Biochemist: The target is a LytTR family DNA-binding domain-containing protein from Bacillaceae, possibly just one domain of it. Its sequence is: ATIPSMSGHRGATALKTKSLQKDDIFVERTGRSTTIVTTTGDIQTYQTLNELKGDLAEKDFIRSHRSFIINIHYIKNFSAYAKNSFIVSFEGTDKKAMMTKQQLEYFKKYYF

The binder is a nanobody, which starts as: QVQLVESGGGLVQAGGSLRLSCTASGRISKRRKMAWFRQAPGKEREFLATVLGGFGFKYYMDSVKGRFTISRDKGKNTVYLQMDSLKPEDTAVYYCTAKDLGKPGGRYWGQGTQVTVSS

The two are predicted to dock like this:
Amino acid sequence: ATIPSMSGHRGATALKTKSLQKDDIFVERTGRSTTIVTTTGDIQTYQTLNELKGDLAEKDFIRSHRSFIINIHYIKNFSAYAKNSFIVSFEGTDKKAMMTKQQLEYFKKYYF
Amino acid sequence: QVQLVESGGGLVQAGGSLRLSCTASGRISKRRKMAWFRQAPGKEREFLATVLGGFGFKYYMDSVKGRFTISRDKGKNTVYLQMDSLKPEDTAVYYCTAKDLGKPGGRYWGQGTQVTVSS
Repeated sequence: ATIPSMSGHRGATALKTKSLQKDDIFVERTGRSTTIVTTTGDIQTYQTLNELKGDLAEKDFIRSHRSFIINIHYIKNFSAYAKNSFIVSFEGTDKKAMMTKQQLEYFKKYYF
Repeated sequence: QVQLVESGGGLVQAGGSLRLSCTASGRISKRRKMAWFRQAPGKEREFLATVLGGFGFKYYMDSVKGRFTISRDKGKNTVYLQMDSLKPEDTAVYYCTAKDLGKPGGRYWGQGTQVTVSS
């Protein structure tokens, strides 16, 4: 499968890897594809969440779930979803992410 | 290198309200955020509320949701805790803290302010 981001990016550096930016709201992995939700639209990539997280020393992004990375600056609310998970809502998008109870406790320990 | 001064504590009857404030002095990095903790007699300190992020995300301990409200002065080193519908079990020393993001340490504590809720 092809990633649409190749057609939208002209610079060689931008096409090789995507680094998380301050206006990236959250990241979702679905199958082999990764969607970076931003304030100005979504970016598709084949990079895994580990690759994206490992490329950043930013303390503003948290791996909230095996399928999600979230930007703490855009968090609007946590809502209970299931016994050990929460829906995360954001400013800047109507799309949602997930956070596990274990990751919420980590978030509390290191960010609260 | 950060000093935190709480104010607004006191004695109040059950059902009453108090507003706590906390001002940080010294250099506050944008990577530090402020929170409220409390310690009731004979208990360990417990987290109450924090505000963080560019849009002011607020998180509360379940026992105080709907009764307590945290706020901050945007761009300022001051946070507030509005405490409504107070109960005797809210009696505690209330502490303001400042925390370096993403580190297990780096928390600074104020001296605390006593809140006593009589029945």

How does it sit?

Structural biologist: All structures and binding outcomes here are computer predictions, not measurements. Numbering runs sequentially along each chain, with no antibody scheme. The binder's CDR2 lies along the target's H73 to F78, which runs from a short helix into a strand. CDR3 meets the target's helical Y110 and Y111. The target's terminal F112 is surrounded by the binder's framework F47 and residues from both loops.

Biochemist: The first round is G102→D in CDR3, where the glycine makes a backbone-to-backbone hydrogen bond with the target's Y110. Is predicted binding stronger or weaker?

Structural biologist: Weaker. The variant has no reliable pose, so its contacts are unknown. Glycine can adopt backbone angles that other residues find costly, and the bond may depend on that.

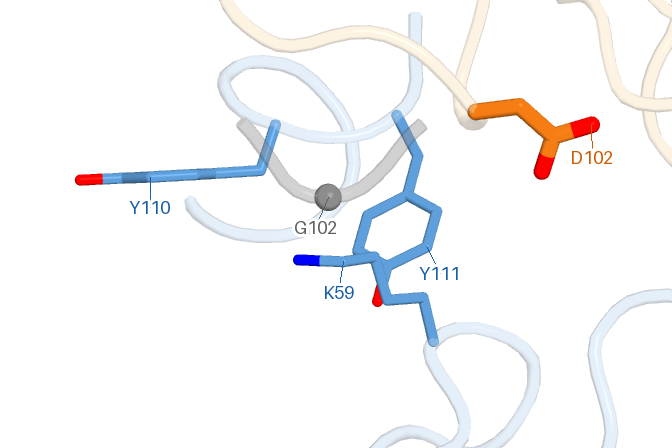
G102→D laid onto the earlier pose near K59, Y110 and Y111, with the old side chain gray, the new one orange and target residues blue. The close-ups each come from a single predicted structure, whose polar contacts are dashed; the discussion ignores those that don't recur across predictions.

Biochemist: Next is F55→N in CDR2. The ring rests against the target's Y74 and E91. Does this help, hurt or stay neutral?

Structural biologist: It hurts predicted binding badly, and no dependable pose emerges. A small polar amide probably cannot replace the broad surface the ring offers Y74.

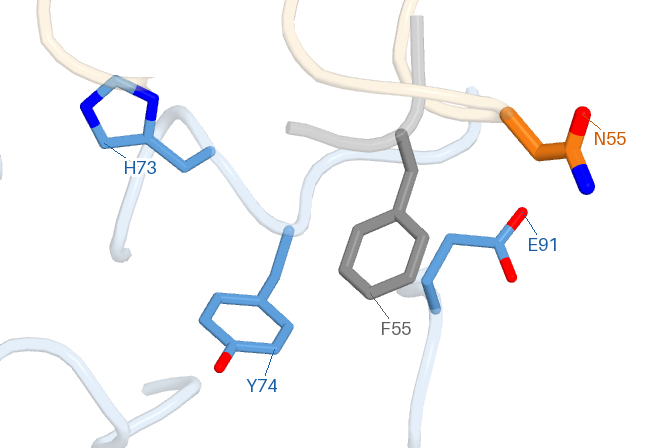
F55→N with the target's H73, Y74 and E91.

Biochemist: L52→V shortens a CDR2 side chain that contacts the target's F107 and F112. Which way does modelled binding move?

Structural biologist: Downward, with the placement uncertain. Valine is also hydrophobic, but it branches closer to the backbone and may fall short of those rings.

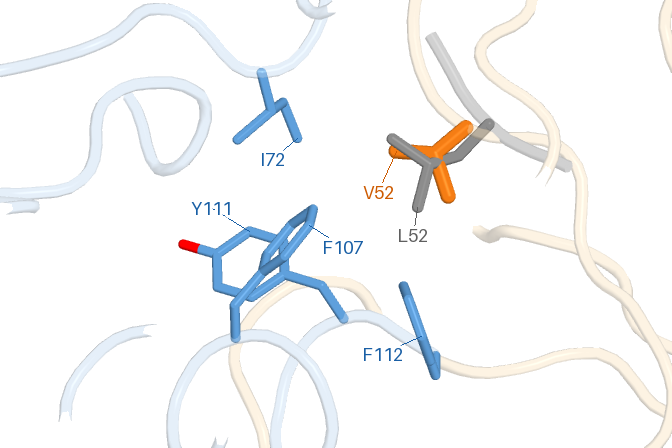
L52→V among the target's I72, F107, Y111 and F112.

Biochemist: G102→L puts a hydrophobic residue in place of the glycine bonded to the target's Y110. Does it improve predicted binding?

Structural biologist: No, it makes it worse, and the pose is unresolved. Since leucine and aspartate both lose ground, charge alone is an unlikely explanation.

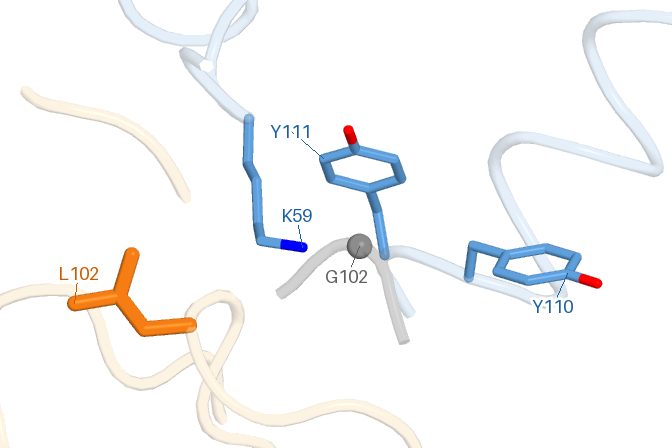
G102→L laid onto the earlier pose near the target's K59, Y110 and Y111.

Biochemist: D100→I changes a CDR3 residue that only grazes the target's Y110. Is binding expected to be stronger or weaker?

Structural biologist: Neither; about equal. Isoleucine also just grazes Y110, so this side chain seems to matter little. A salt bridge appears between the binder's R31 and the target's D60, without evident benefit. The starting design remains the best design so far.

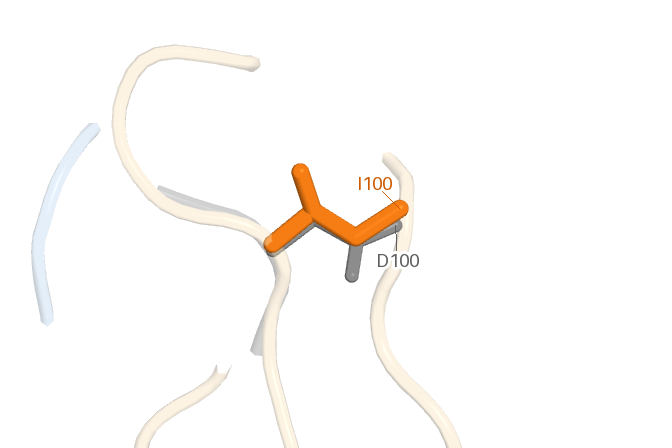
D100→I, with no target residue close enough to be drawn.

Biochemist: R107→G removes a CDR3 side chain that hydrogen-bonds to the backbone of the target's F112. How do the predictions rate it?

Structural biologist: It hurts a great deal, leaving no trustworthy pose. Arginine's long reach and hydrogen-bond donors may anchor the end of the target chain, and glycine has no side chain to do that.

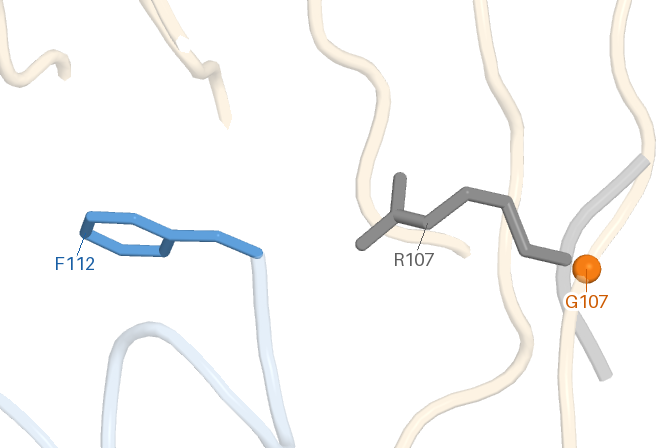
R107→G laid onto the earlier pose beside the target's F112.

Biochemist: G54→S is in CDR2, where the glycine's backbone hydrogen-bonds with the target's H73, including to its backbone. What is the predicted direction?

Structural biologist: Upward: binding improves, and this becomes the best design so far. Serine keeps the backbone-to-backbone bond but adds no contact, so the contacts don't explain the gain.

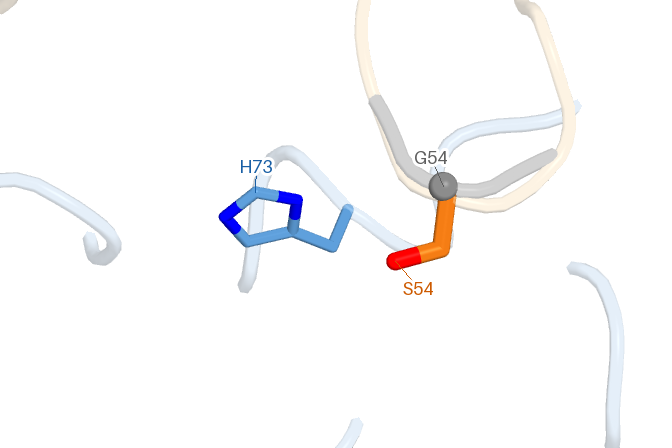
G54→S beside the target's H73.

Biochemist: With S54 in place, G102→L again replaces the glycine bonded to the target's Y110. Does it improve modelled binding?

Structural biologist: No, it makes it worse. Leucine leans against the target's K59, but the Y110 bond is gone and the binder's P104 leaves Y110 too. That suggests the loop has shifted away from the helix.

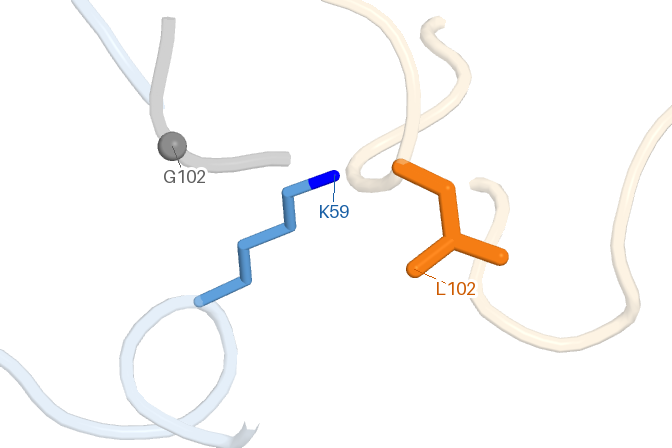
G102→L near the target's K59, with the old binder laid onto the new pose.

Biochemist: K33→S is in CDR1. The lysine lies against the target's Y111 and F112 and hydrogen-bonds to the Y111 backbone. Stronger or weaker in the prediction?

Structural biologist: Much stronger, so the best design so far now carries S33 and S54. Serine keeps the bond to Y111. Meanwhile, the binder's L52 gains contact with Y111, and its F57 reaches F112. My inference is that the long lysine crowds this aromatic cluster, while serine lets CDR2 settle closer.

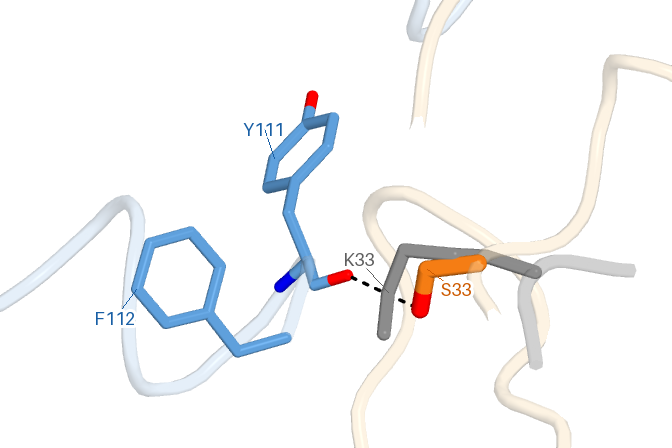
K33→S with the target's Y111 and F112.

Biochemist: G53→S changes a CDR2 glycine that only brushes the target's I72 and H73. Helpful, harmful or neutral?

Structural biologist: Very harmful to predicted binding. Serine hardly meets H73, and its neighbours suffer: the binder's L52 loses Y111, S54 loses its backbone-to-backbone bond with H73, and F55 loses E91. The glycine probably allows the loop shape that positions them, despite touching so little itself.

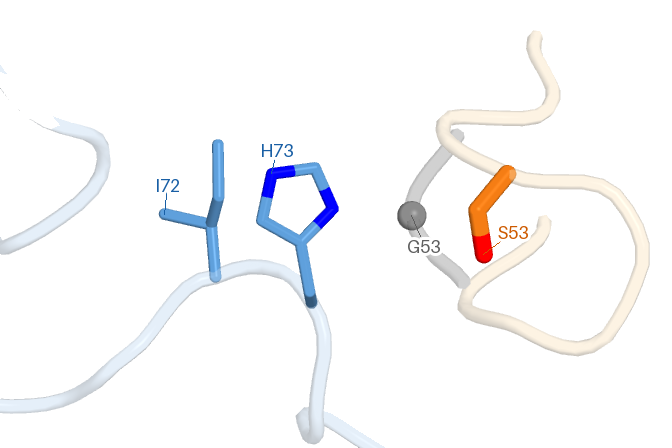
G53→S near the target's I72 and H73.

Biochemist: R107→W swaps the arginine bonded to the target's F112 backbone for a large aromatic residue. Where does computed binding go?

Structural biologist: Sharply downward. Tryptophan does rest against F112, but the hydrogen bond disappears, as does the contact between the binder's L52 and the target's Y111. Ring packing seems a poor replacement for the polar link.

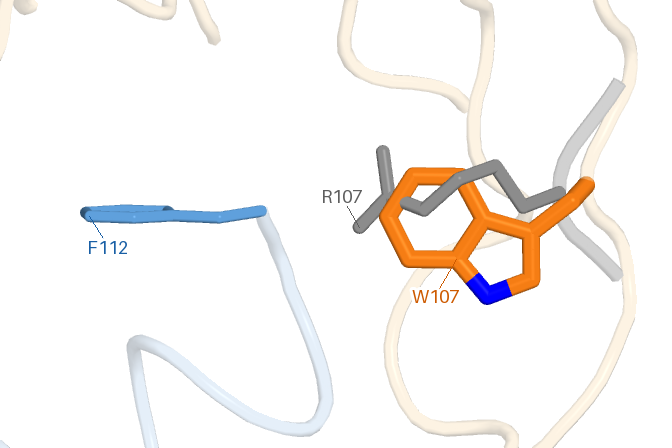
R107→W beside the target's F112.

Biochemist: G102→K brings a positive charge to the glycine position that bonds with the target's Y110. Is an improvement predicted?

Structural biologist: No, binding worsens. Lysine only skims the target's K59, and the Y110 bond is lost. The binder's K99 trades F112 for Y111, L52 loses Y111, and S54 loses a bond to H73. Its R31 picks up the target's D60 and H73, which apparently doesn't compensate.

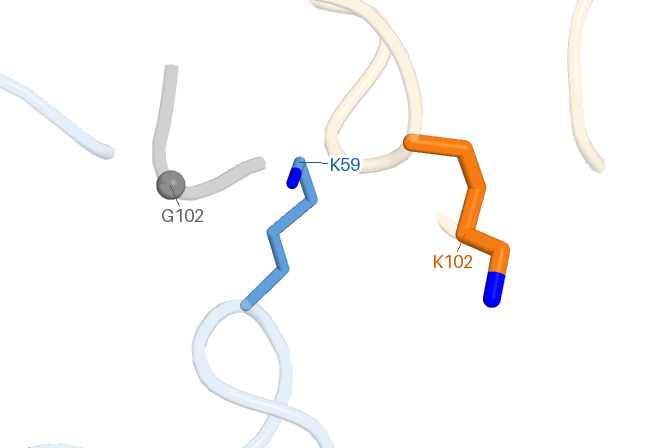
G102→K near the target's K59, with the old binder laid onto the new pose.

Biochemist: S54→G restores the original glycine, now alongside S33. In the best design so far, S54 bonds through its backbone to the target's H73. Is predicted binding stronger or weaker?

Structural biologist: Neither; about equal, and S54 stays. Glycine makes the same hydrogen bonds, as you would expect when the backbone supplies them. Serine's earlier advantage isn't apparent once S33 is present.

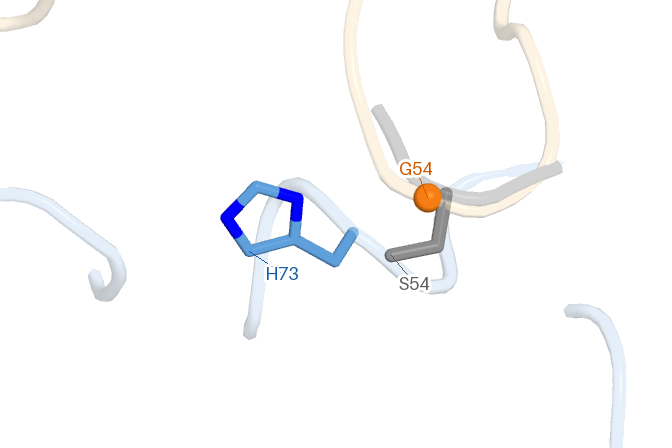
S54→G beside the target's H73.

Biochemist: F55→D puts an acid in place of the ring lying on the target's Y74 and E91. How does it rate?

Structural biologist: It hurts severely in the model. Aspartate finds no lasting contact, the binder's S54 loses its bonds to H73, and F57 loses K76. New contacts from L52 to the target's I72 and F57 to F107 don't make up for it. Repulsion from E91 may contribute, but neutral asparagine also fares badly, so the missing ring is the likelier common cause.

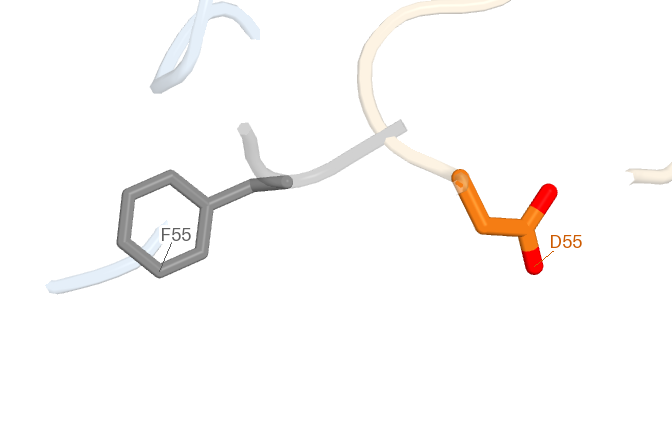
F55→D, with the old binder laid onto the new pose and no target residue close enough to be drawn.

Biochemist: G102→S adds just a small side chain to the residue bonded to the target's Y110. Which direction does the prediction take?

Structural biologist: Downward. Serine scarcely reaches the target's K59, and the Y110 bond goes. The binder's P104, K99 and L52 lose Y110, F112 and Y111 respectively, though the R31 salt bridge to D60 appears. Even a small side chain seems to disturb this loop.

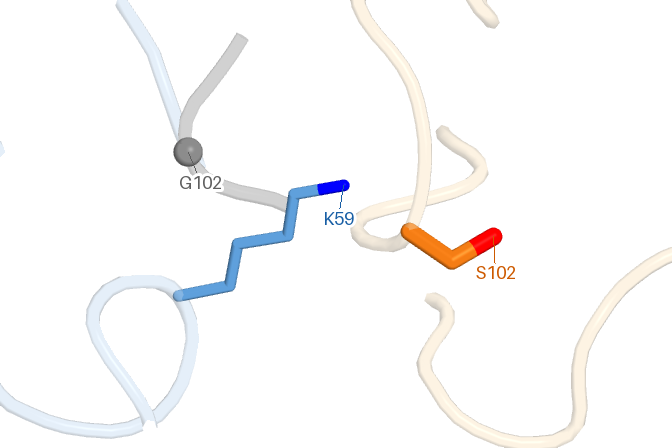
G102→S near the target's K59, with the old binder laid onto the new pose.

Biochemist: G102→L now replaces that glycine, with its bond to the target's Y110, in the design carrying both serines. Does predicted binding improve?

Structural biologist: No, it gets worse. Leucine only brushes the target's K59 and D60, and the same contacts vanish as with serine. The binder's R31 engages the target's D60 and H73. Acidic, basic, small and hydrophobic replacements all do worse, which points to a need for glycine itself.

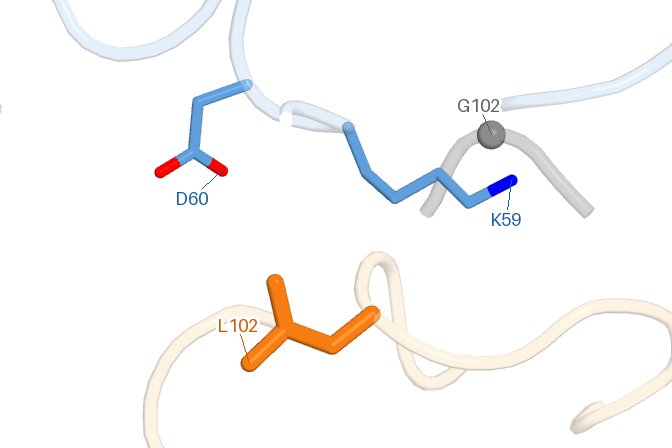
G102→L near the target's K59 and D60, with the old binder laid onto the new pose.

Biochemist: R107→L puts an aliphatic side chain where arginine bonds to the target's F112 backbone. Stronger or weaker, as modelled?

Structural biologist: Far weaker. Leucine holds no consistent contact, and the binder's G102 loses Y110, K99 loses F112, and L52 loses Y111. Other contacts form: K99 bonds to the Y110 backbone, L101 meets I72, and R31 meets H73. Like glycine and tryptophan, leucine lacks arginine's charged tip, which may hold CDR3 in register.

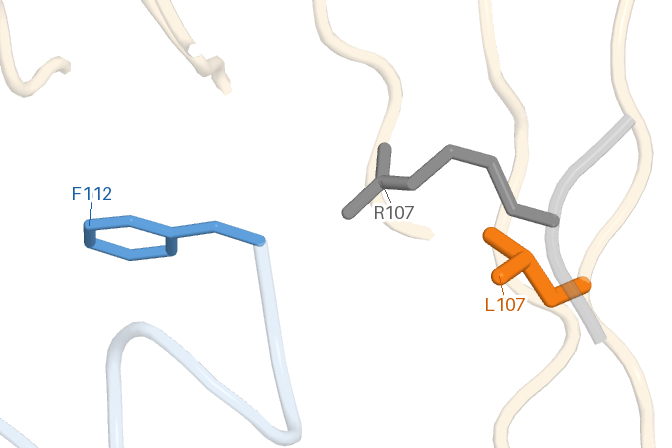
R107→L near the target's F112.

Biochemist: Y59→D is in CDR2. The tyrosine hydrogen-bonds to the target's K108 and lies against K108 and F112. Does it help, hurt or stay neutral?

Structural biologist: It is neutral in the prediction, so Y59 stays. Aspartate still touches F112 but makes no salt bridge with K108, and the binder's S54 loses a bond to H73. The tyrosine's hold on K108 appears dispensable.

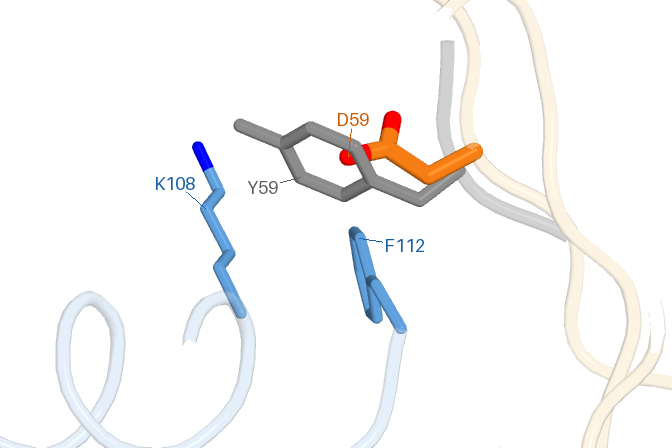
Y59→D with the target's K108 and F112.

Biochemist: Which design is best overall?

Structural biologist: The one carrying K33→S and G54→S. It is predicted to bind far better than the start, though confidence in its interface is only moderate. Its sequence is: QVQLVESGGGLVQAGGSLRLSCTASGRISKRRSMAWFRQAPGKEREFLATVLGSFGFKYYMDSVKGRFTISRDKGKNTVYLQMDSLKPEDTAVYYCTAKDLGKPGGRYWGQGTQVTVSS

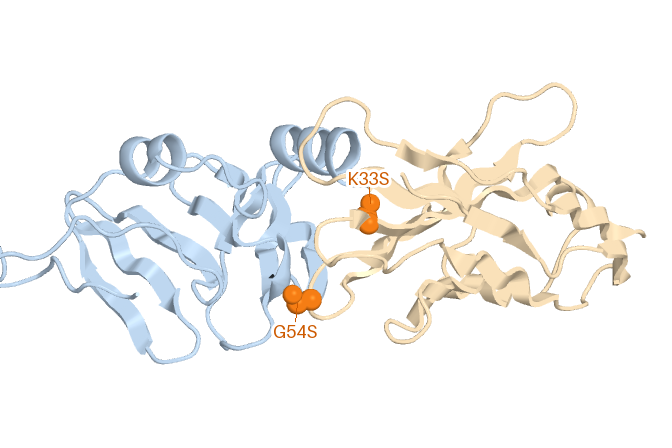
The whole final complex, with the target pale blue, the binder pale orange and the side chains that differ from the start as orange spheres.

Biochemist: So what does this target want from a binder?

Structural biologist: The predictions favor a close fit around its aromatic F107, Y110, Y111 and F112, secured by hydrogen bonds to its backbone. On the binder, that means a small serine at 33, leucine's reach at 52, glycine at 102 and arginine at 107. Along the target's H73 to F78, they favor glycine at binder position 53, serine or glycine at 54, and phenylalanine at 55.

The binder's F47, T50, F57, K99, L101 and P104 also line the interface, but no substitution tests them. Positions 59 and 100 tolerate the changes tried.

The predictions argue against a long lysine at 33, a shorter residue at 52, side chains at 53 or 102, small polar residues at 55, and giving up arginine at 107. New contacts with the target's K59 or D60 do not appear to repay a loosened hold on Y110 to F112.